The target was the Transcription regulator PadR N-terminal domain-containing protein from Micrarchaeota archaeon.

Target sequence: MRKTTKPFKRLKRHLTSENLWLPIMSIIRKDGEAYAYALPDEMERRFGFKCSRVMVYIVLHMLEGQKLIKSAEKGRRKYYRLTKDGSDTLDAAKQYLKMLSSSL

Starting antibody Fv, heavy chain (HC) and light chain (LC), each numbered sequentially: VH: QVQLVESGGGVVQPGRSLRLSCAASGFTPGFYSEHWVRQAPGKGLEWVAVMFPDEGHIDYVDSVKGRFTISRDNSKNTLYLQMNRLRAEDTAVYYCARLTPRLVRIDDRTVIASNEVWGQGTTVTVSS VL: DIQMTQSPSSLSASVGDRVTITCRASQGIDNNLGWYQQKPGKAPKRLIYAASYLDSGVPSRFSGSGSGTEFTLTISSVQPEDFVTYYCLQNWDTLGTFGGGTKVEIK

Backbone model:
Amino acid sequence: MRKTTKPFKRLKRHLTSENLWLPIMSIIRKDGEAYAYALPDEMERRFGFKCSRVMVYIVLHMLEGQKLIKSAEKGRRKYYRLTKDGSDTLDAAKQYLKMLSSSL
Amino acid sequence: QVQLVESGGGVVQPGRSLRLSCAASGFTPGFYSEHWVRQAPGKGLEWVAVMFPDEGHIDYVDSVKGRFTISRDNSKNTLYLQMNRLRAEDTAVYYCARLTPRLVRIDDRTVIASNEVWGQGTTVTVSS
Amino acid sequence: DIQMTQSPSSLSASVGDRVTITCRASQGIDNNLGWYQQKPGKAPKRLIYAASYLDSGVPSRFSGSGSGTEFTLTISSVQPEDFVTYYCLQNWDTLGTFGGGTKVEIK
């Protein structure tokens, strides 16, 4: 797709930068854990969008408050892992997106 | 009423140390970031240091890395800036600030609209 | 590190004039830009957040526009209390960066 239309740009935004928990939780699970400071670079590398580091920290706080992720310290760095509920939520989201795609 | 009050400024010789304090009152518990911002005489504003909760992220402007340390004493609800090896160019009014982010949904976008509280500043003068 | 280039550094205006101040970021920051006003001897006060949204209590003569790398603060009709200094601030990174400031002076 060489040109991106307004509706398609909006869809992409809503699946990624407007729903950072999806790419963030995907990275955490694939790597086993994630260093919060590195997440913006990892999201750009893996998902092709740029995001604010400030927004990443806000979303991590919200996910921790919802008990979908938990933090631990390794040396002087704070790392995150998915909880059981977090992993289940990511699986449900992936299944929902597969179902939606097959119905289009 | 929410309030931040800085203290600990003064006149010191180059190479000496000072510790600035920022006492917070009236805040409810929650997620916020804490900051030091300075302004040299007749100059613009410079963001000096930032700290996110539980020391999850700390950063400094390059000119103070290795010399300044941001920290917090939760029992006193007080933010600190330890300033070591002071230089003449560190002369400034130092403000502390607390930013409490809110996510606001506007025009099909999610934007950050942080509530901001600033102190009134404390003056540090580094001179021979 | 994100550099913020603000212009002009100063300008002169009469009460009622339209004033325009610009900031350019060294990289894309989407709408993560604030505009601040600072009166002498006081802490800065935010006027605009997310490039274009007025903070609570800010007069409607202030407006902001732009996204990405170029941003503008406009004062549609300068009032006597507006002859002070203005700064842009990026909040894309956790450590913010102010522009160099613009002093608005009475002509």

The structures and the binding changes alike were computed by a model that scores predicted interfaces; nothing here was measured.

Trial 1 tested HC Arg109Gly/LC Asp93Tyr, which was predicted to weaken binding greatly, so the incumbent stayed. HC Arg109 had lain against the target's Arg13, a like charge, while LC Asp93 had formed a salt bridge with the target's Arg53. The model found no reliable placement for the variant, so its new contacts cannot be read. Loss of the Asp93 charge may have contributed, but the two changes were not separated.

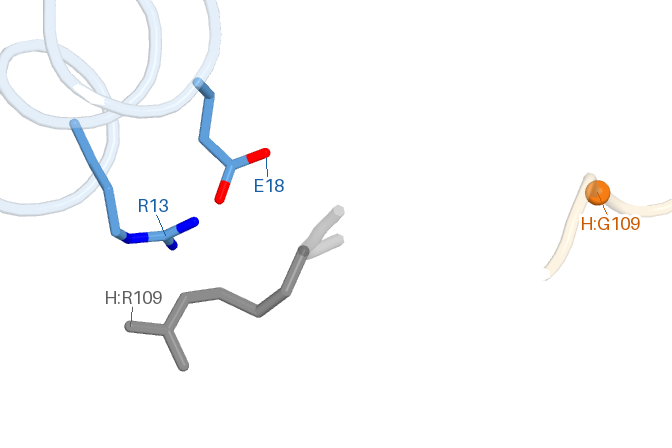
Close-up of HC Arg109Gly laid onto the earlier design's pose, with the old side chain gray, the new one orange, and target residues Arg13 and Glu18 blue. Only one of the repeated predictions is pictured each time, with dashes for its possible hydrogen bonds; the text follows the consensus of the predictions, so the two can differ.

Trial 2 paired HC Gly56Ala/LC Asn91Asp and was also predicted to weaken binding greatly; the incumbent was kept. HC Gly56 had only grazed the target's Tyr57 and Lys78, and Ala56 rested more firmly on Lys78. LC Asn91 had been near the target's Ser52 and Val54, but Asp91 kept only a slight contact with Val54. Nearby, LC Trp92 lost its backbone hydrogen bond to Ser52, while HC Phe31 gained contact with Tyr57. These modest shifts do not explain so large a drop.

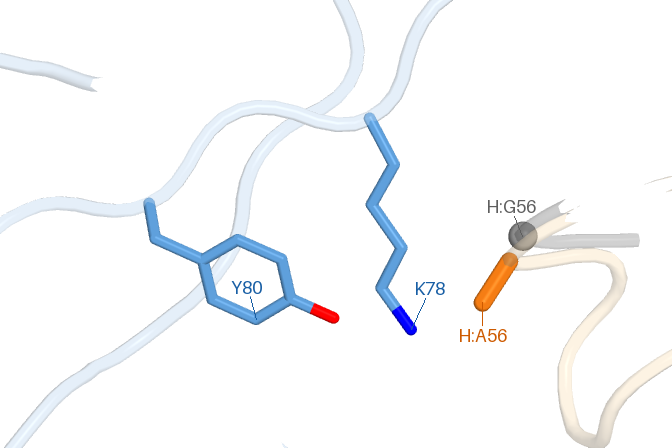
Close-up of HC Gly56Ala with target residues Lys78 and Tyr80.

Trial 3, HC Thr110Ile/LC Asp93Thr, was predicted to weaken binding, and the incumbent remained in place. HC Thr110 had held the target's Glu18 through hydrogen bonds from both its backbone and its side chain; Ile110 merely lay against it. LC Thr93 lost the salt bridge to the target's Arg53 and grazed Val54 instead. A likely reason is that both replacements gave up polar or charged partners, though the pair does not show which loss mattered more.

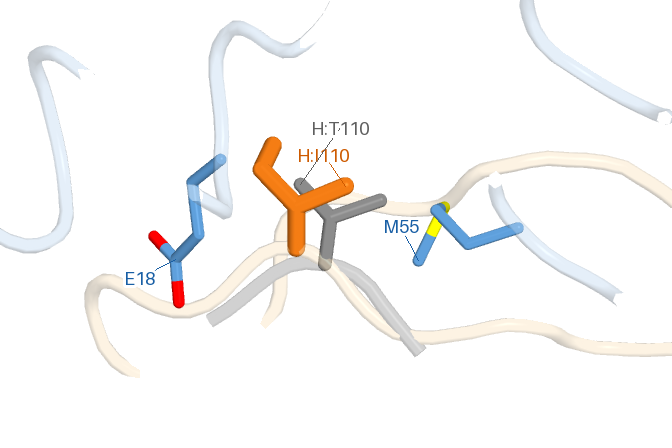
Close-up of HC Thr110Ile with target residues Glu18 and Met55.

In trial 4, HC Leu103Glu/HC Arg109Tyr was predicted to weaken binding greatly and was not carried forward. HC Leu103 had been buried against the target's Met55, Ile58 and Met62, while Arg109 had sat on Arg13. No dependable pose emerged for the variant. Putting a negative charge among three hydrophobic side chains probably hurt, but the Arg109 change may have contributed too.

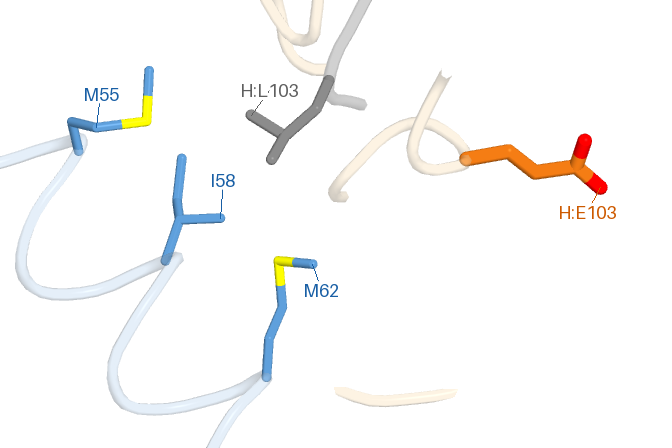
Close-up of HC Leu103Glu laid onto the earlier design's pose, with target residues Met55, Ile58 and Met62.

Trial 5 returned to the same two positions with HC Leu103Arg/HC Arg109Thr. It was predicted to weaken binding, and the incumbent stood. Arg103 still reached the target's Met55, Ile58 and Met62, while Thr109 had only slight contact with Arg13 and Glu18. HC Asp54 also came to rest on the target's Lys78. The contacts at position 103 survived, so the penalty may reflect a charged group placed where an oily one had been.

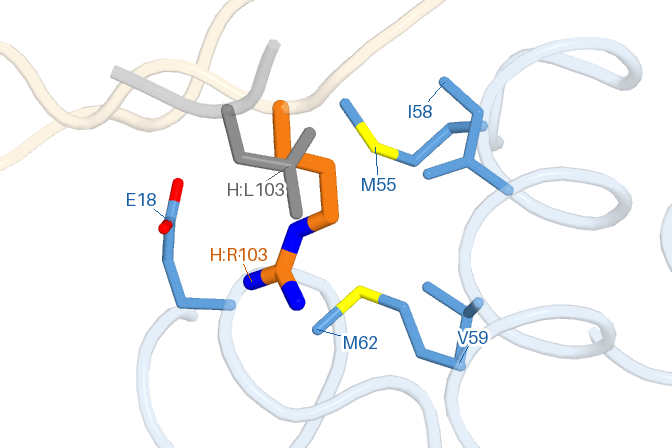
Close-up of HC Leu103Arg with target residues Glu18, Met55, Ile58, Val59 and Met62.

Trial 6, HC Asp54Ser/HC Leu99Ile, was predicted to leave binding about unchanged, and the incumbent was retained. HC Asp54 had brushed the target's Lys78; Ser54 made a backbone hydrogen bond to it. Position 99 had no steady contact with the target before or after. The added hydrogen bond brought no visible predicted gain, and the contacts do not say why.

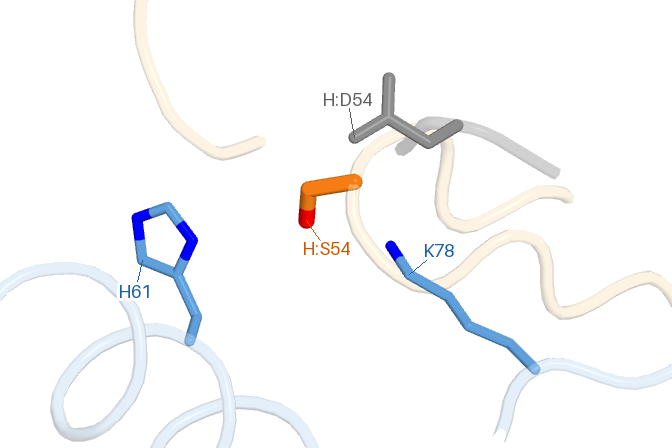
Close-up of HC Asp54Ser with target residues His61 and Lys78.

Trial 7 combined HC Arg109Lys/LC Thr94Gln and was predicted to weaken binding greatly, leaving the incumbent untouched. LC Thr94 had nestled against the target's Arg53, Val54 and Tyr57, and HC Arg109 against Arg13. The model could not place this variant with confidence. The longer, polar Gln94 may have fitted poorly where the small Thr had been, but nothing here isolates it from the change at 109.

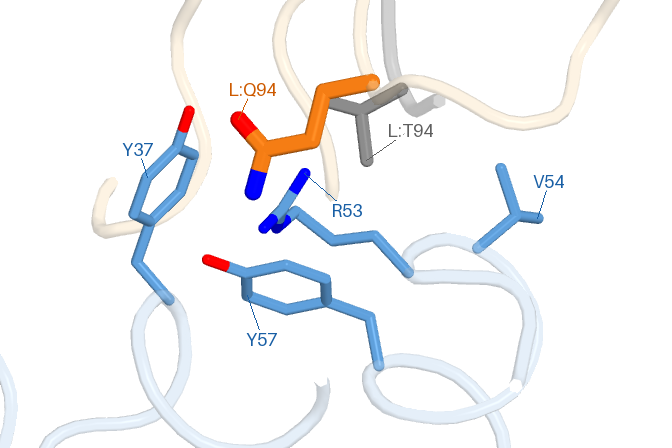
Close-up of LC Thr94Gln laid onto the earlier design's pose, with target residues Tyr37, Arg53, Val54 and Tyr57.

Trial 8, HC Asp54Lys/LC Asn32Leu, was predicted to strengthen binding and became the new incumbent. HC Lys54 formed a salt bridge with the target's Glu64 and a hydrogen bond to His61, and its backbone bonded to Lys78. LC position 32 only skimmed the target's Ser52 either way. HC Phe31 gained Tyr57, but there were costs: LC Asp93 lost its salt bridge with Arg53, Trp92 lost a backbone hydrogen bond to that residue, and Thr94 drew off Val54. The opposite charges of Lys54 and Glu64 plausibly helped, although the two changes came together.

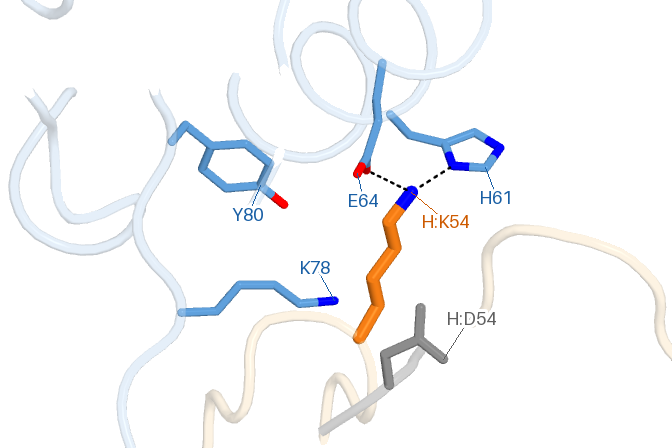
Close-up of HC Asp54Lys with target residues His61, Glu64, Lys78 and Tyr80.

Trial 9 made one change, HC Phe31Asp, and it was predicted to weaken binding; Phe31 was kept. The Phe ring had covered the target's Tyr57, Ile58 and His61. Asp31 stayed against His61 and gained a hydrogen bond to it, but lost the other two, and the salt bridge from HC Arg105 to the target's Glu18 also disappeared. The new polar contact probably did not repay the lost aromatic and hydrophobic contact.

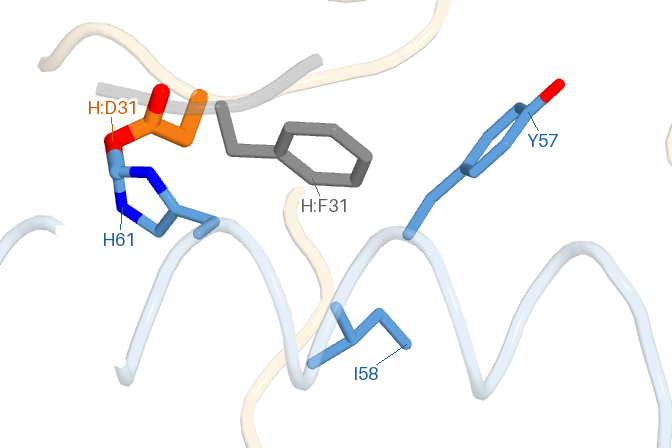
Close-up of HC Phe31Asp with target residues Tyr57, Ile58 and His61.

Trial 10, HC Phe31Asn/LC Thr94Tyr, was predicted to weaken binding greatly, and the incumbent held. HC Asn31 kept the target's Tyr57 and His61 but lost Ile58. LC Tyr94 spread from Arg53 alone onto Tyr37, Val54 and Tyr57 as well. Meanwhile HC His57 lost both its packing and its hydrogen bond to Tyr57, and HC Lys54 lost its bond to His61. The bulky Tyr94 may have displaced His57, since both used Tyr57, so its own added contacts were no net benefit in the prediction.

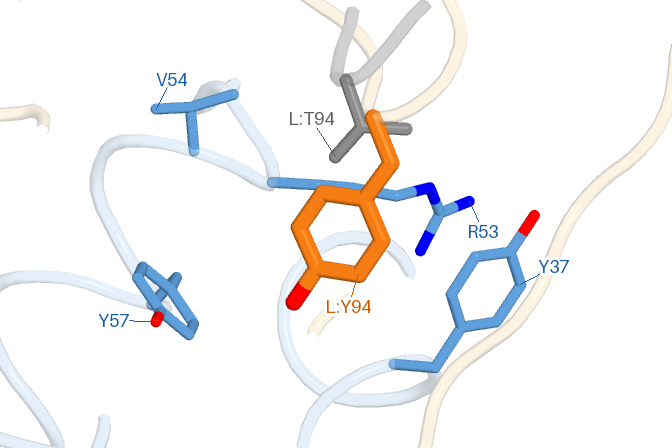
Close-up of LC Thr94Tyr with target residues Tyr37, Arg53, Val54 and Tyr57.

Trial 11, HC Glu55Asp/HC Leu103His, was predicted to weaken binding greatly and was set aside. HC Asp55 kept the packing against the target's Tyr57 and added a hydrogen bond to it. HC His103, however, had no steady contact in place of Leu103's hold on Met55, Ile58 and Met62. The whole pose shifted, and HC Phe31 lost all its target contacts, while HC Tyr32, Leu103's neighbor Pro101 and Ile112 picked up a few. Replacing oily Leu103 with a more polar side chain is the likelier cause, but the pair leaves room for doubt.

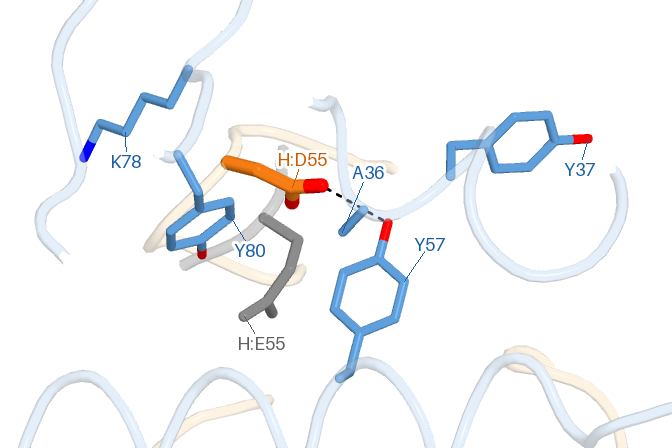
Close-up of HC Glu55Asp with target residues Ala36, Tyr37, Tyr57, Lys78 and Tyr80.

Trial 12, HC Phe31Ser/HC Phe52Leu, was predicted to weaken binding greatly; both Phe residues stayed in the incumbent. Small, polar Ser31 retained only a faint contact with the target's His61, whereas Leu52 still lay on Tyr57. HC Lys54 lost its links to His61, Glu64 and Lys78. The lost aromatic surface at 31 probably mattered, with an unknown share from position 52.

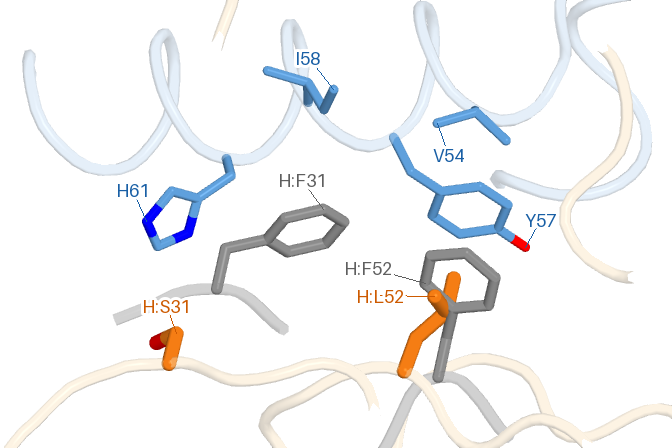
Close-up of HC Phe31Ser/HC Phe52Leu with target residues Val54, Tyr57, Ile58 and His61.

Trial 13, HC Arg102Trp/HC Arg109Lys, was predicted to leave binding about the same, and the incumbent was not replaced. HC Arg102 had merely grazed the target's Ile58, and Trp102 had no steady contact. Lys109 moved off Arg13 to a slight contact with Glu18. Less crowding of like charges may have offset the lost packing at 109. Lys109 was therefore tolerated in this pairing, unlike in trial 7.

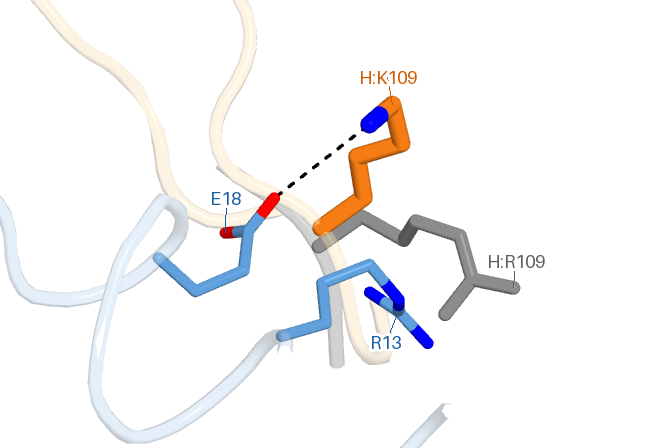
Close-up of HC Arg109Lys with target residues Arg13 and Glu18.

Trial 14, HC Phe31Leu/LC Trp92Leu, was predicted to weaken binding greatly, and the incumbent went on unchanged. LC Trp92 had covered the target's Lys50, Cys51 and Ser52, with a backbone hydrogen bond to Ser52; HC Phe31 had covered Tyr57, Ile58 and His61. The variant had no trustworthy pose. Leu is hydrophobic but smaller than either aromatic residue, so lost surface is a reasonable guess, without showing which site counted more.

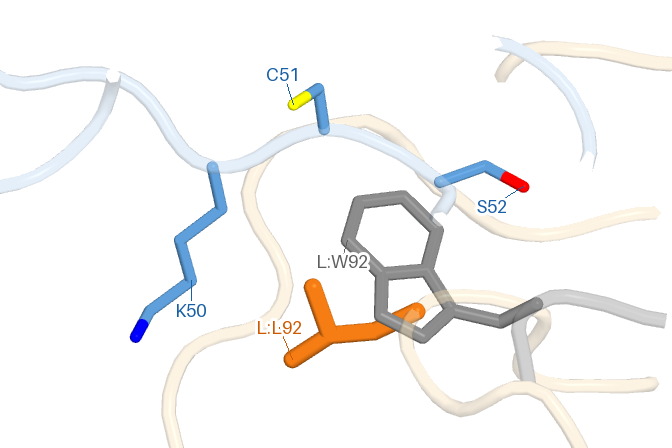
Close-up of LC Trp92Leu with target residues Lys50, Cys51 and Ser52.

Trial 15 made the single change HC Pro101Leu, which was predicted to strengthen binding and became the new incumbent. Both residues lay against the target's Ile58, so the listed contact there was unchanged. Elsewhere, HC Glu55 gained a hydrogen bond to the target's Tyr80. Leu's larger hydrophobic side chain may suit Ile58 better, but the contacts only partly account for the gain.

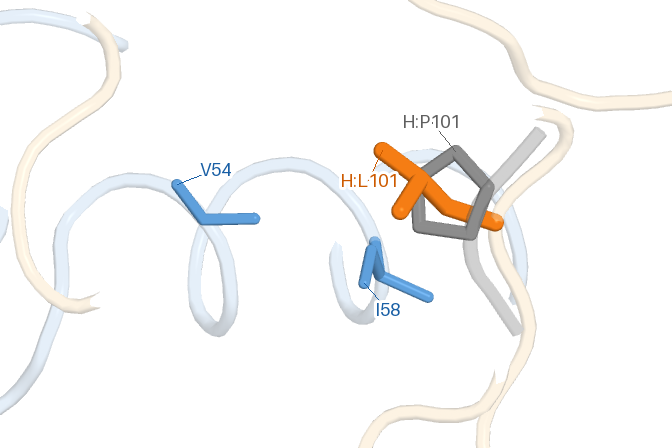
Close-up of HC Pro101Leu with target residues Val54 and Ile58.

Trial 16, HC Phe31Asn/HC Phe52Val, was predicted to weaken binding greatly, and the incumbent kept both Phe residues. Asn31 touched only the target's His61, and Val52 just grazed Tyr57 where Phe52 had rested on Val54 and Tyr57. HC Lys54 lost its bond to His61 and sat near the like-charged Lys78, while HC Asp108 lost hydrogen bonds to Arg13 and His14. Less hydrophobic surface across the two positions is the probable reason.

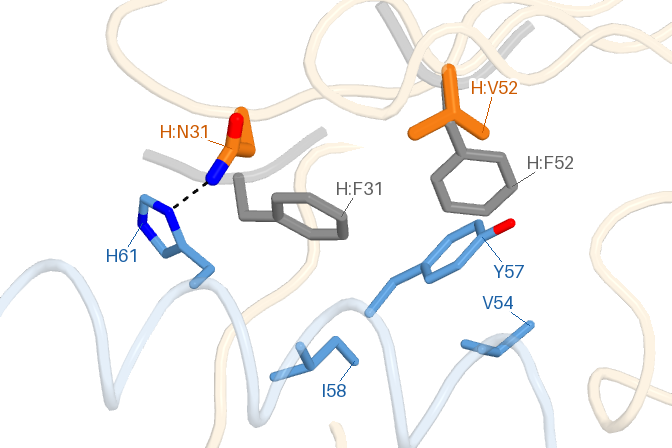
Close-up of HC Phe31Asn/HC Phe52Val with target residues Val54, Tyr57, Ile58 and His61.

Trial 17, HC Asp108Asn/LC Leu32Ile, was predicted to make little difference, and the incumbent was kept. HC Asp108 had made a salt bridge with the target's Arg10 and hydrogen bonds to Arg13 and His14; uncharged Asn108 only brushed Arg13 and His14. LC Ile32 met Ser52 as weakly as Leu32 had. The contacts do not explain why losing those polar links cost so little.

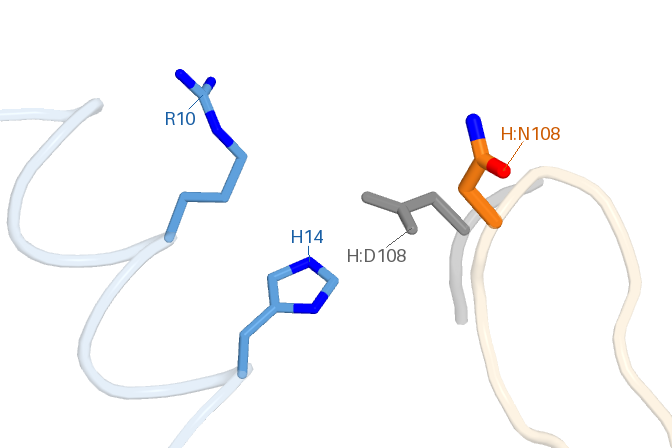
Close-up of HC Asp108Asn with target residues Arg10 and His14.

Trial 18, HC Glu55Phe/HC Gly56Leu, was predicted to strengthen binding and replaced the incumbent. HC Phe55 gave up Glu55's hydrogen bond to the target's Tyr80 but lay across Tyr57, Leu60 and Tyr80. HC Leu56 reached Glu73, Arg76 and Arg77, where Gly56 had no steady contact, and Lys54 now also packed against His61. The added hydrophobic surface probably helped, though the shares of the two changes are unknown.

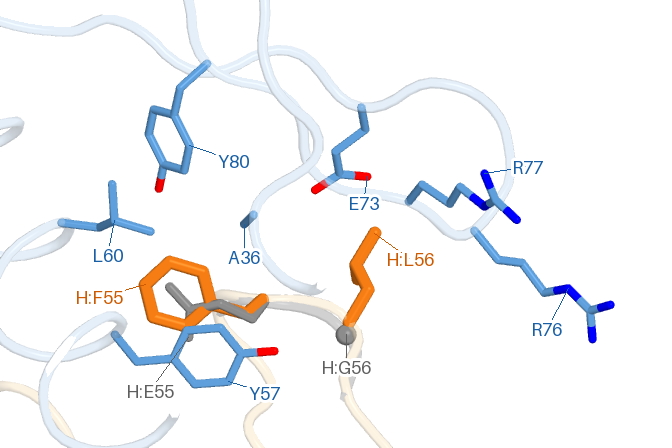
Close-up of HC Glu55Phe/HC Gly56Leu with target residues Ala36, Tyr57, Leu60, Glu73, Arg76, Arg77 and Tyr80.

The overall best was the design from trial 18, carrying HC Asp54Lys, Glu55Phe, Gly56Leu and Pro101Leu with LC Asn32Leu. It was predicted to bind far more strongly than the start.

Final design: VH: QVQLVESGGGVVQPGRSLRLSCAASGFTPGFYSEHWVRQAPGKGLEWVAVMFPKFLHIDYVDSVKGRFTISRDNSKNTLYLQMNRLRAEDTAVYYCARLTLRLVRIDDRTVIASNEVWGQGTTVTVSS VL: DIQMTQSPSSLSASVGDRVTITCRASQGIDNLLGWYQQKPGKAPKRLIYAASYLDSGVPSRFSGSGSGTEFTLTISSVQPEDFVTYYCLQNWDTLGTFGGGTKVEIK

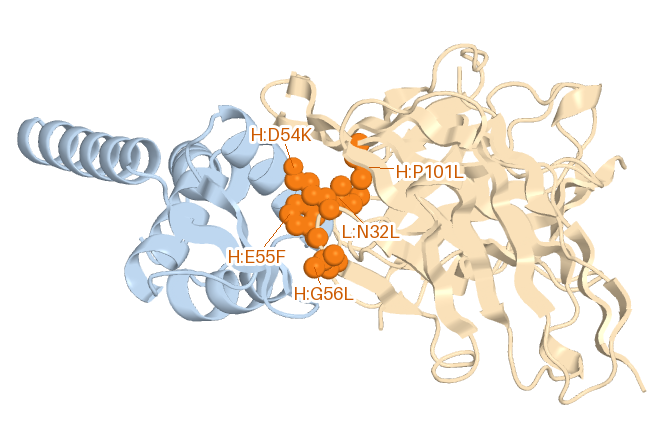
The whole final complex, with the target pale blue, the binder pale orange, and the side chains that differ from the start as orange spheres.

For this target, the predictions favored a hydrophobic and aromatic core on the HC, centered on the target's Tyr57, Ile58 and His61. Phe31 was the clearest case: Asp alone weakened predicted binding, and Asn, Ser and Leu all fared badly in pairs. Phe52 looked worth keeping, although Leu and Val were tried there only alongside changes at 31. Position 101 favored Leu over Pro, and position 103 favored Leu; Glu, Arg and His there all came with predicted losses, always beside a second change.

Around that core, the predictions favored Lys at HC 54, within reach of the target's Glu64 and His61, and Phe55 with Leu56 to cover Tyr57, Leu60, Tyr80 and the Glu73 to Arg77 stretch. Those gains came from paired changes, so individual credit is uncertain. Thr110, bonded to Glu18, seemed better kept than replaced by Ile. Arg109 and Asp108 were less decisive: Lys109 and Asn108 each appeared in a trial with little predicted change.

On the LC, the evidence favored keeping Trp92 over the target's Lys50 to Ser52 and a small Thr at 94, where Gln and Tyr both accompanied large predicted losses. Asp93 was less clear, since its salt bridge vanished in a design that still improved. The main things to avoid were polar or charged replacements at HC 31 and 103, and judging a change by its count of new contacts alone: LC Tyr94 gained several while its design was predicted to bind much less well.